Fitting a nanobody to a bacterial small heat shock protein domain

The site on this bacterial SHSP domain-containing protein posed a problem of mixed chemistry. Its strands placed acidic and basic side chains among isoleucines and small polar residues, so a binder had to cover greasy surface while accommodating charges of both signs.

The target sequence: MLDQNQIDKDQTDAPVDIFESGKKTRVIVELAGVNEEDIRIDLSEDILIISASRGNQSYYKDVKLPRPSEGISGKIYNNGVLEVTLN

The starting nanobody: QVQLQESGGGLVQAGGSLRLSCAASGRTLPPLGIGWFRQAPGKEREFVAAINWYIGKTKYVDSVKGRFTISRDNSKNTVYLEMNSLKPEDTAVYYCGARVEYAPNTTTAEAYEYWGQGTQVTVSS

The predicted pose of the binder on its target:
């Protein structure tokens, strides 16, 4: 029963690293303690949205990109670190 | 894994109002977005409105702007479509769809992986 499905925006200062090379943008986010299958990413113009769950709690983080992106081309989660590639 | 149930349809006179509800259930994360689509007999399913679950950004087809409002209830897994100033051409079966993956275009049915059974809206003159 999931009648307490509250979504908390991640307000922490956890580092987000953004690297640009040509048209590619790579966003690296520390996201420990979640299962890869519970990580979802979305893109709205220049805002990258990362949502995840840990136990019964869902939360999300939005990341302002340096410029609007054409789309998400890659997602890798390893050792608590999420790497998202955008074009 | 996402189950959707529409409600709130019915018969209404032109100029009237209805509020549709789309209740999402399941044991998964909330969807990334919810979209309302409608299908009249003999026509293809048409985009009506969409809302991004996390940031609340909305989109509408031009023919409903100013008349329809999509919203979500943060305390429930429910999205609403408030329909005002209804016209006979709004007559259709209204479907809600749930998007659980990124889609470059959220105004097309292909962006949505899960669908409800639909609710009939009939607007008489």
């Amino acid at each position: 029963m999931l009648d307490q499905n509250q979504i908390d925006k991640d307000q922490t200062d956890a580092p987000v690293d953004i690297f640009e090379s040509g048209k590619k943008t790579r966003v690296i986010v520390e996201l420990a303690g979640v299962n890869e299958e519970d990580i979802r990413i979305d893109l709205s113009e220049d805002i990258l949205i990362i949502s995840a769950s840990r136990g019964n709690q869902s939360y999300y983080k939005d990341v302002k990109l340096p410029r609007p992106s054409e789309g998400i081309s890659g997602k890798i989660y390893n050792n608590g670190v999420l790497e998202v590639t955008l074009n | 894994q996402v189950q959707l149930q529409e409600s709130g349809g019915g018969l209404v006179q032109a100029g009237g109002s209805l509020r549709l509800s789309c209740a999402a259930s399941g044991r998964t994360l909330p969807p990334l977005g919810i979209g309302w689509f409608r299908q009249a007999p003999g026509k293809e399913r048409e985009f009506v409105a969409a809302i991004n679950w996390y940031i609340g950004k909305t989109k509408y087809v031009d023919s409903v702007k100013g008349r329809f409002t999509i919203s979500r209830d943060n305390s429930k897994n429910t999205v609403y479509l408030e329909m005002n100033s209804l016209k006979p051409e709004d007559t259709a079966v209204y479907y809600c769809g749930a998007r659980v993956e990124y889609a470059p275009n959220t105004t097309t049915a292909e962006a949505y992986e899960y669908w409800g059974q639909g609710t009939q809206v009939t607007v008489s003159s």

Residues are numbered sequentially along each chain, not by an antibody scheme. All structures and binding outcomes here were computed predictions, not measurements. Each design made one or two replacements in the template, the best nanobody up to that point.

The first design changed Pro31 to Glu in CDR1, where the proline only grazed target Arg40. Predicted binding was severely impaired, and no reliable pose emerged. An acid near arginine might seem attractive, but the proline's rigidity may have mattered more by shaping the loop.

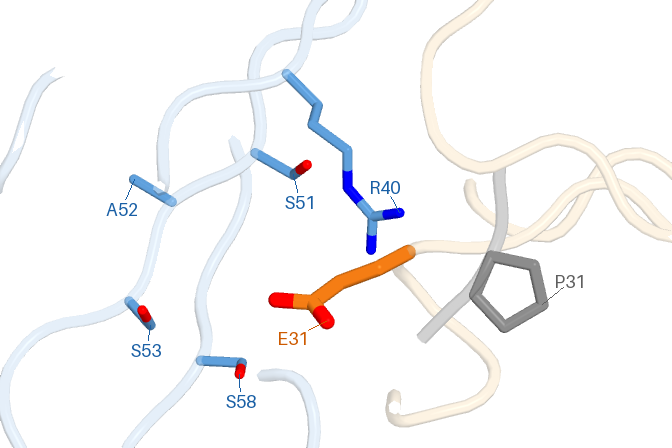
Pro31 to Glu, laid onto the template's pose near Arg40, with the old side chain gray, the new one orange and target residues blue. Here and below, any dashes link polar atoms that lie close in one sampled model; a bond that most other predictions lack is treated as absent in the text.

Leu32 in CDR1 rested against target Arg40 and Asp42. Changing Leu32 to Tyr left a weaker predicted binder. Tyrosine kept both contacts and hydrogen-bonded to the target's Ile41 backbone, while binder Lys57 gained a salt bridge to Asp46. However, binder Pro30 lost target Ile7, and binder Tyr54 lost its hydrogen bond to Ser51. The larger ring may have unsettled its neighbors.

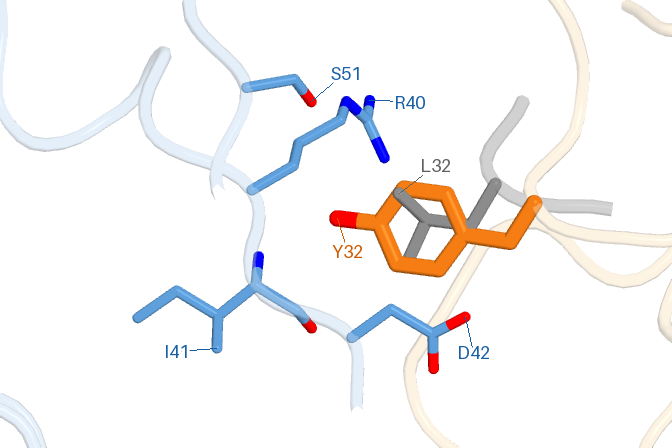
Leu32 to Tyr, with target Arg40, Ile41, Asp42 and Ser51.

Next came Leu29 to Tyr in CDR1 with Tyr102 to Arg in CDR3. The leucine had touched target Arg40, Ala52, Ser53 and Ser58, and the tyrosine Asp42, Leu43 and Ile72. Predicted affinity fell sharply, with no dependable pose. Arginine may have suited that partly hydrophobic patch poorly, though either replacement could have been responsible.

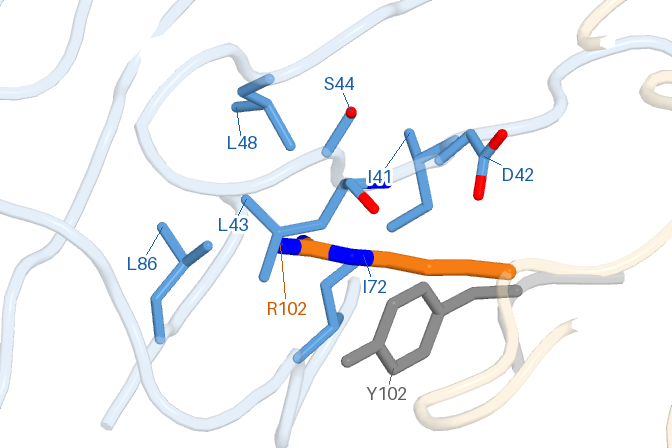
Tyr102 to Arg, laid onto the template's pose beside target Asp42, Leu43 and Ile72.

Leu29 to Gln, made alone, altered the same contact with target Arg40, Ala52, Ser53 and Ser58. It improved predicted binding, and this design became the template. Glutamine packed against Ala52 and hydrogen-bonded to Ser51 and the Asp38 backbone. Its amide plausibly made better use of these polar surroundings than leucine had.

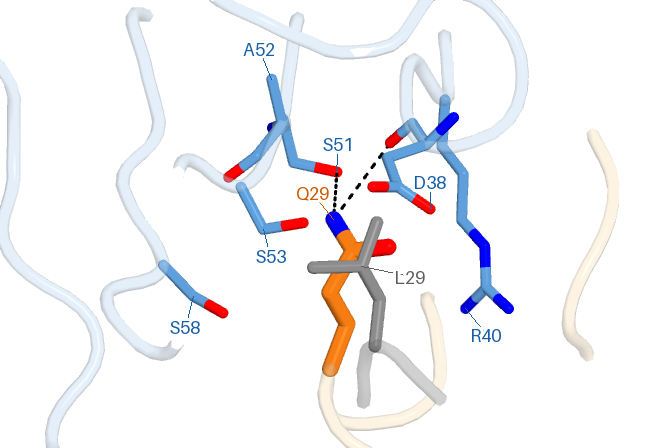
Leu29 to Gln, with target Asp38, Arg40, Ser51 and Ala52.

Another design paired Ile55 to Tyr in CDR2 with Tyr102 to Ile. Ile55 had lain against target Ile47 and Ile49, and Tyr102 against Asp42, Leu43, Gly71 and Ile72. The result was a much weaker predicted binder that could not be placed with confidence. Crowding at 55 or lost ring coverage at 102 could each have explained it.

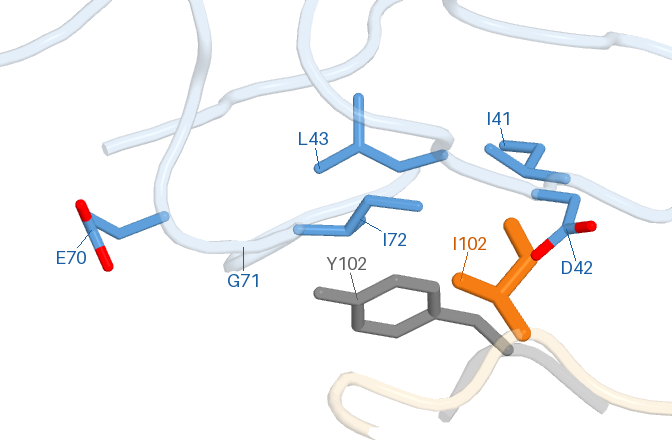
Tyr102 to Ile, laid onto the template's pose near target Asp42, Leu43, Gly71 and Ile72.

Thr28 to Ile came with Leu32 to Ile, both in CDR1. The threonine had brushed target Ser58, while the leucine met Arg40 and Asp42. Expected affinity decreased. Ile28 reached target Asn56 and Gln57, and Ile32 kept leucine's partners. Contacts also formed elsewhere, including a salt bridge from binder Arg27 to Asp38, while binder Ile55 lost Ile47. These changes did not clearly explain the decline.

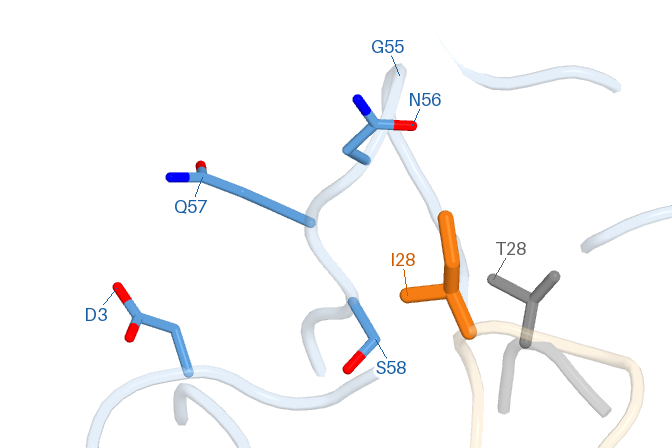
Thr28 to Ile, with target Asn56, Gln57 and Ser58.

Gln29 to Phe removed the amide that bonded to target Asp38 and Ser51 and lay against Ala52. Predicted binding hardly moved, and the template kept glutamine. The ring packed against target Arg40 instead. Aromatic rings often pair well with arginine, so this position seemed to offer two ways of engaging the site.

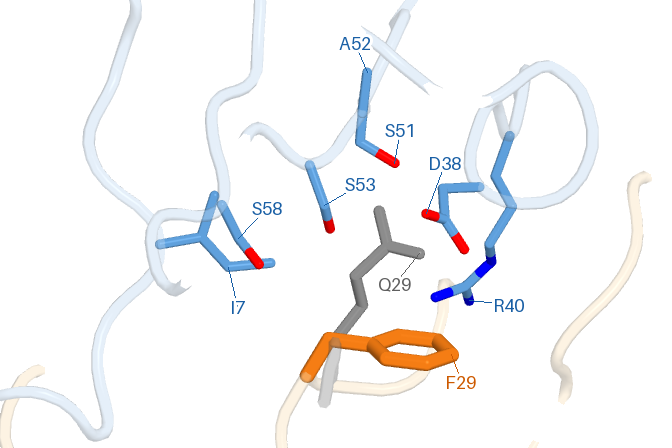
Gln29 to Phe, with target Asp38, Arg40, Ser51 and Ala52.

Val100 in CDR3 made only glancing contact with target Arg40. Changing Val100 to Thr left an about equally good predicted binder, and valine stayed. Threonine, similar in shape, touched Arg40 just as lightly, so its hydroxyl probably had little to work with.

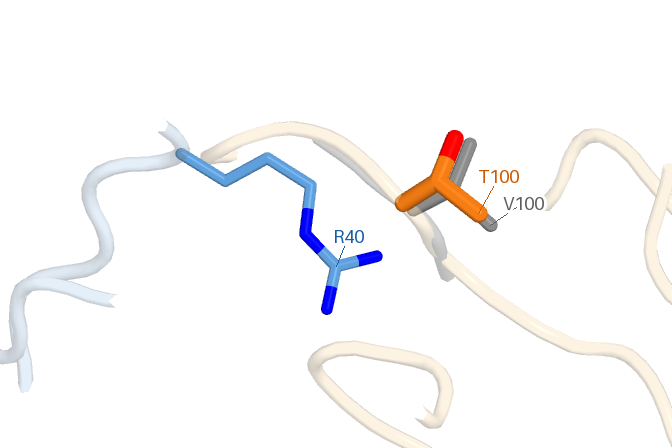
Val100 to Thr, beside target Arg40.

Tyr54 in CDR2 covered target Ile7, Ile49, Ser51 and Tyr60, and hydrogen-bonded to Ser51. Following Tyr54 to Leu, modelled affinity dropped. Leucine retained only Ile49 and the pose shifted, costing binder Gln29 both hydrogen bonds and binder Pro30 its contact with Ile7. The tyrosine may have helped seat CDR1 as well as its own loop.

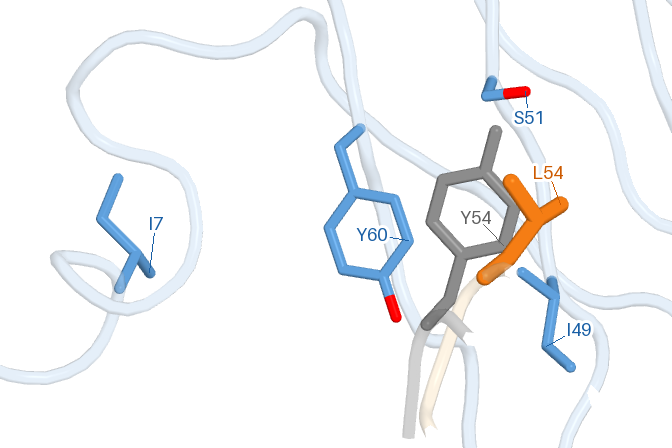
Tyr54 to Leu, with target Ile7, Ile49, Ser51 and Tyr60.

Tyr54 to Ile put a differently branched side chain into that same four-residue patch. It impaired predicted binding. Isoleucine reached target Ile49 and Tyr60, but the same Gln29 and Pro30 contacts disappeared. Hydrophobicity alone apparently could not substitute for tyrosine's reach and hydroxyl.

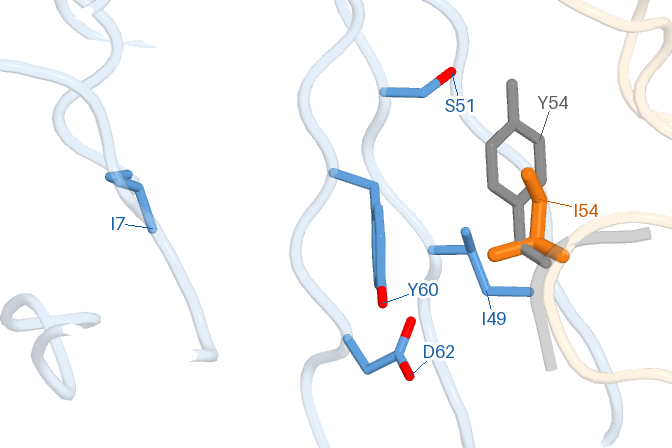
Tyr54 to Ile, with target Ile7, Ile49, Ser51 and Tyr60.

Pro30 to Asn and Leu32 to Pro were then combined in CDR1. Pro30 had touched target Ile7 and made a backbone hydrogen bond to Arg40, while Leu32 spanned Arg40 and Asp42. This left a far weaker predicted binder. The pose moved, Asn30 found no lasting partner, and Pro32 kept only Asp42. Removing one proline and adding another probably reshaped the loop.

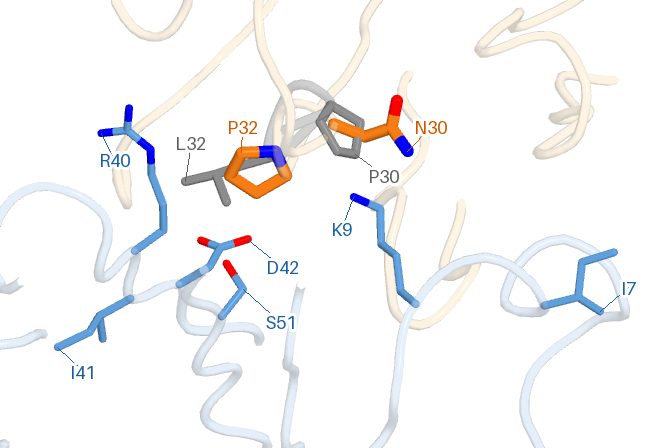
Pro30 to Asn and Leu32 to Pro, with target Ile7, Arg40 and Asp42.

Gln29 to Leu was joined by Asn52 to Gly in CDR2. The glutamine had engaged target Asp38, Ser51 and Ala52, and the asparagine had hydrogen-bonded to Asp42. Computed affinity declined. In a shifted pose, Leu29 met target Arg40 and Ser51 through Ser53, Gly52 had no steady contact, and binder Pro30 and Tyr54 both lost Ile7. Leucine had already trailed glutamine, so glycine's share of the loss was unclear.

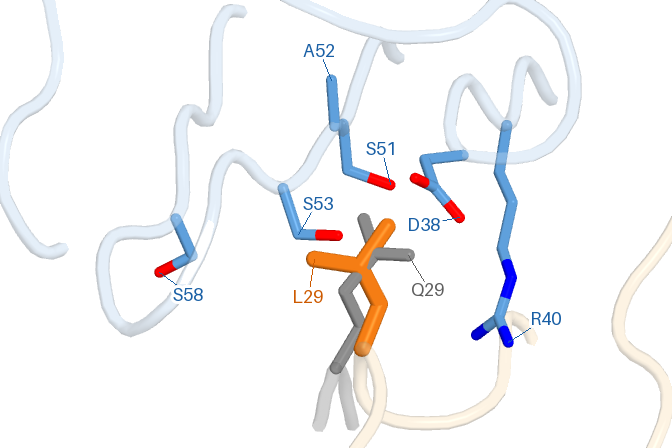
Gln29 to Leu, with target Asp38, Arg40, Ser51, Ala52 and Ser53.

Ile55 to Val shortened the side chain lying on target Ile47 and Ile49. Predicted binding was essentially unchanged, and isoleucine was retained. Valine touched only Ile49, suggesting that the reach to Ile47 contributed little.

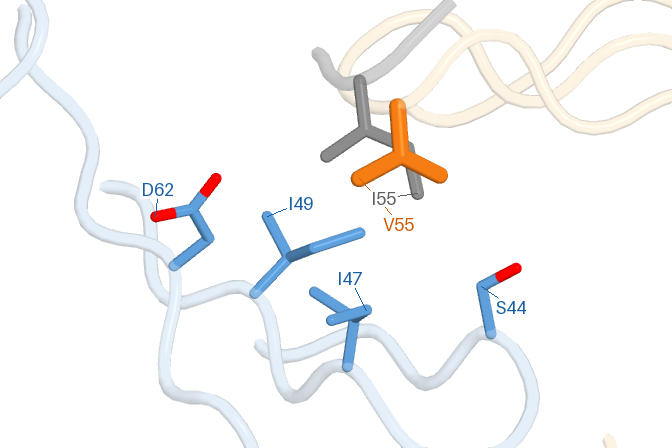
Ile55 to Val, with target Ile47 and Ile49.

Arg27 to Phe in CDR1 accompanied Asn52 to Thr. The arginine had sat near the like-charged target Arg40, and the asparagine had bonded to Asp42. The pair left a comparable predicted binder and was not carried forward. Phe27 made a backbone-to-backbone hydrogen bond with target Leu2, while Thr52 scarcely met Asp42 and binder Tyr102 lost contact with it. Relieved repulsion may have offset those losses, or neither replacement mattered much.

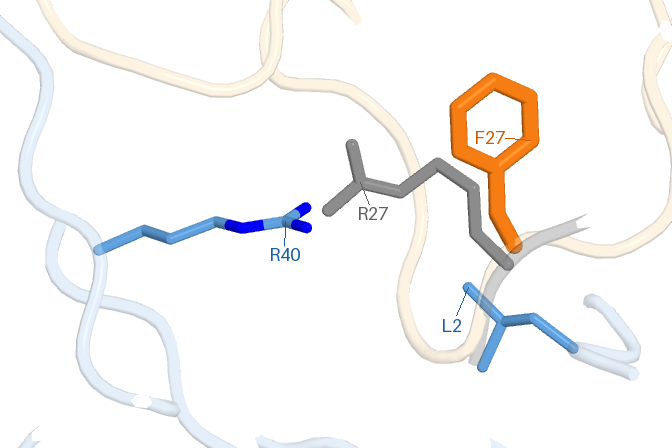
Arg27 to Phe, with target Leu2 and Arg40.

Tyr102 to Asp exchanged the ring on target Asp42, Leu43, Gly71 and Ile72 for a short acid. Predicted affinity went down. Aspartate still touched Asp42 and Ile72 and hydrogen-bonded to the Leu43 backbone, but it brought two negative charges together, and binder Tyr54 lost Ile7. Repulsion and reduced coverage were plausible causes.

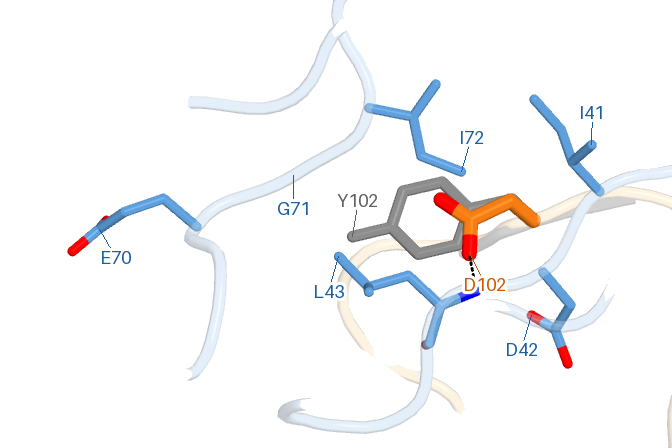
Tyr102 to Asp, with target Asp42, Leu43, Gly71 and Ile72.

Gly26 to Trp in CDR1 and Pro104 to Lys in CDR3 changed two residues with no steady target contact. Together they improved predicted binding and became the template. Trp26 packed against target Gln4, while Lys104 just reached Glu70. Added surface contact or weak charge attraction may have helped, but neither replacement was tested alone.

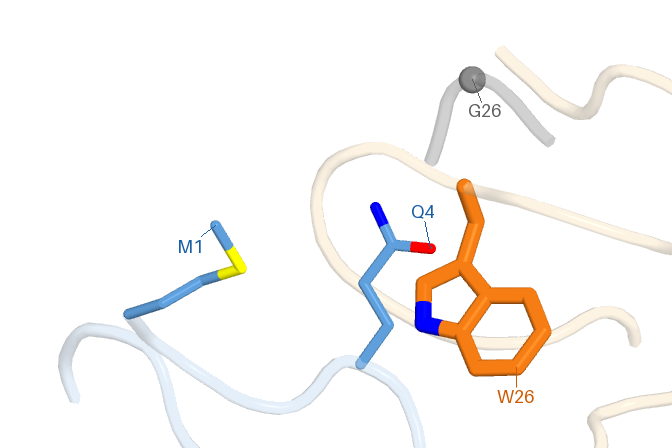
Gly26 to Trp, with target Met1 and Gln4.

That design was the best overall, carrying Gly26 to Trp, Leu29 to Gln and Pro104 to Lys. Its predicted binding was far better than the starting nanobody's, although the modelled interface was only moderately confident.

The final sequence: QVQLQESGGGLVQAGGSLRLSCAASWRTQPPLGIGWFRQAPGKEREFVAAINWYIGKTKYVDSVKGRFTISRDNSKNTVYLEMNSLKPEDTAVYYCGARVEYAKNTTTAEAYEYWGQGTQVTVSS

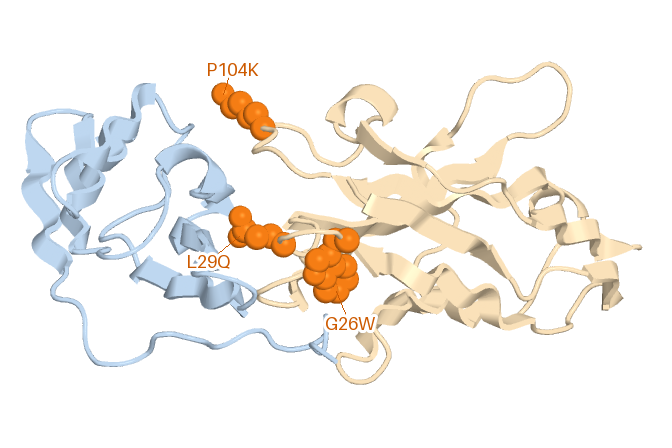
The final complex, with the target pale blue, the binder pale orange and the side chains that differ from the start as orange spheres.

The predictions favored a binder that engaged target Arg40 and Asp42 while covering the hydrophobic patches beside them. That meant tyrosine at binder position 54 over Ile49, Ser51 and Tyr60, tyrosine at 102 over Leu43 and Ile72, and leucine at 32 across Arg40 and Asp42. Position 29 accepted glutamine for hydrogen bonding or phenylalanine for packing, and 55 took isoleucine or valine against Ile49. At the edges, Trp26 and Lys104 were favored as a pair. Binder Lys57 and Arg99 formed salt bridges to Glu45 and Asp42, though their importance went untested.

The predictions argued against aliphatic replacements at 54, an acid at 102, tyrosine at 32, and disturbing the CDR1 prolines, with the clearest evidence at Pro31. A new contact was no guarantee of progress, especially when it came at the expense of those already seating the loops.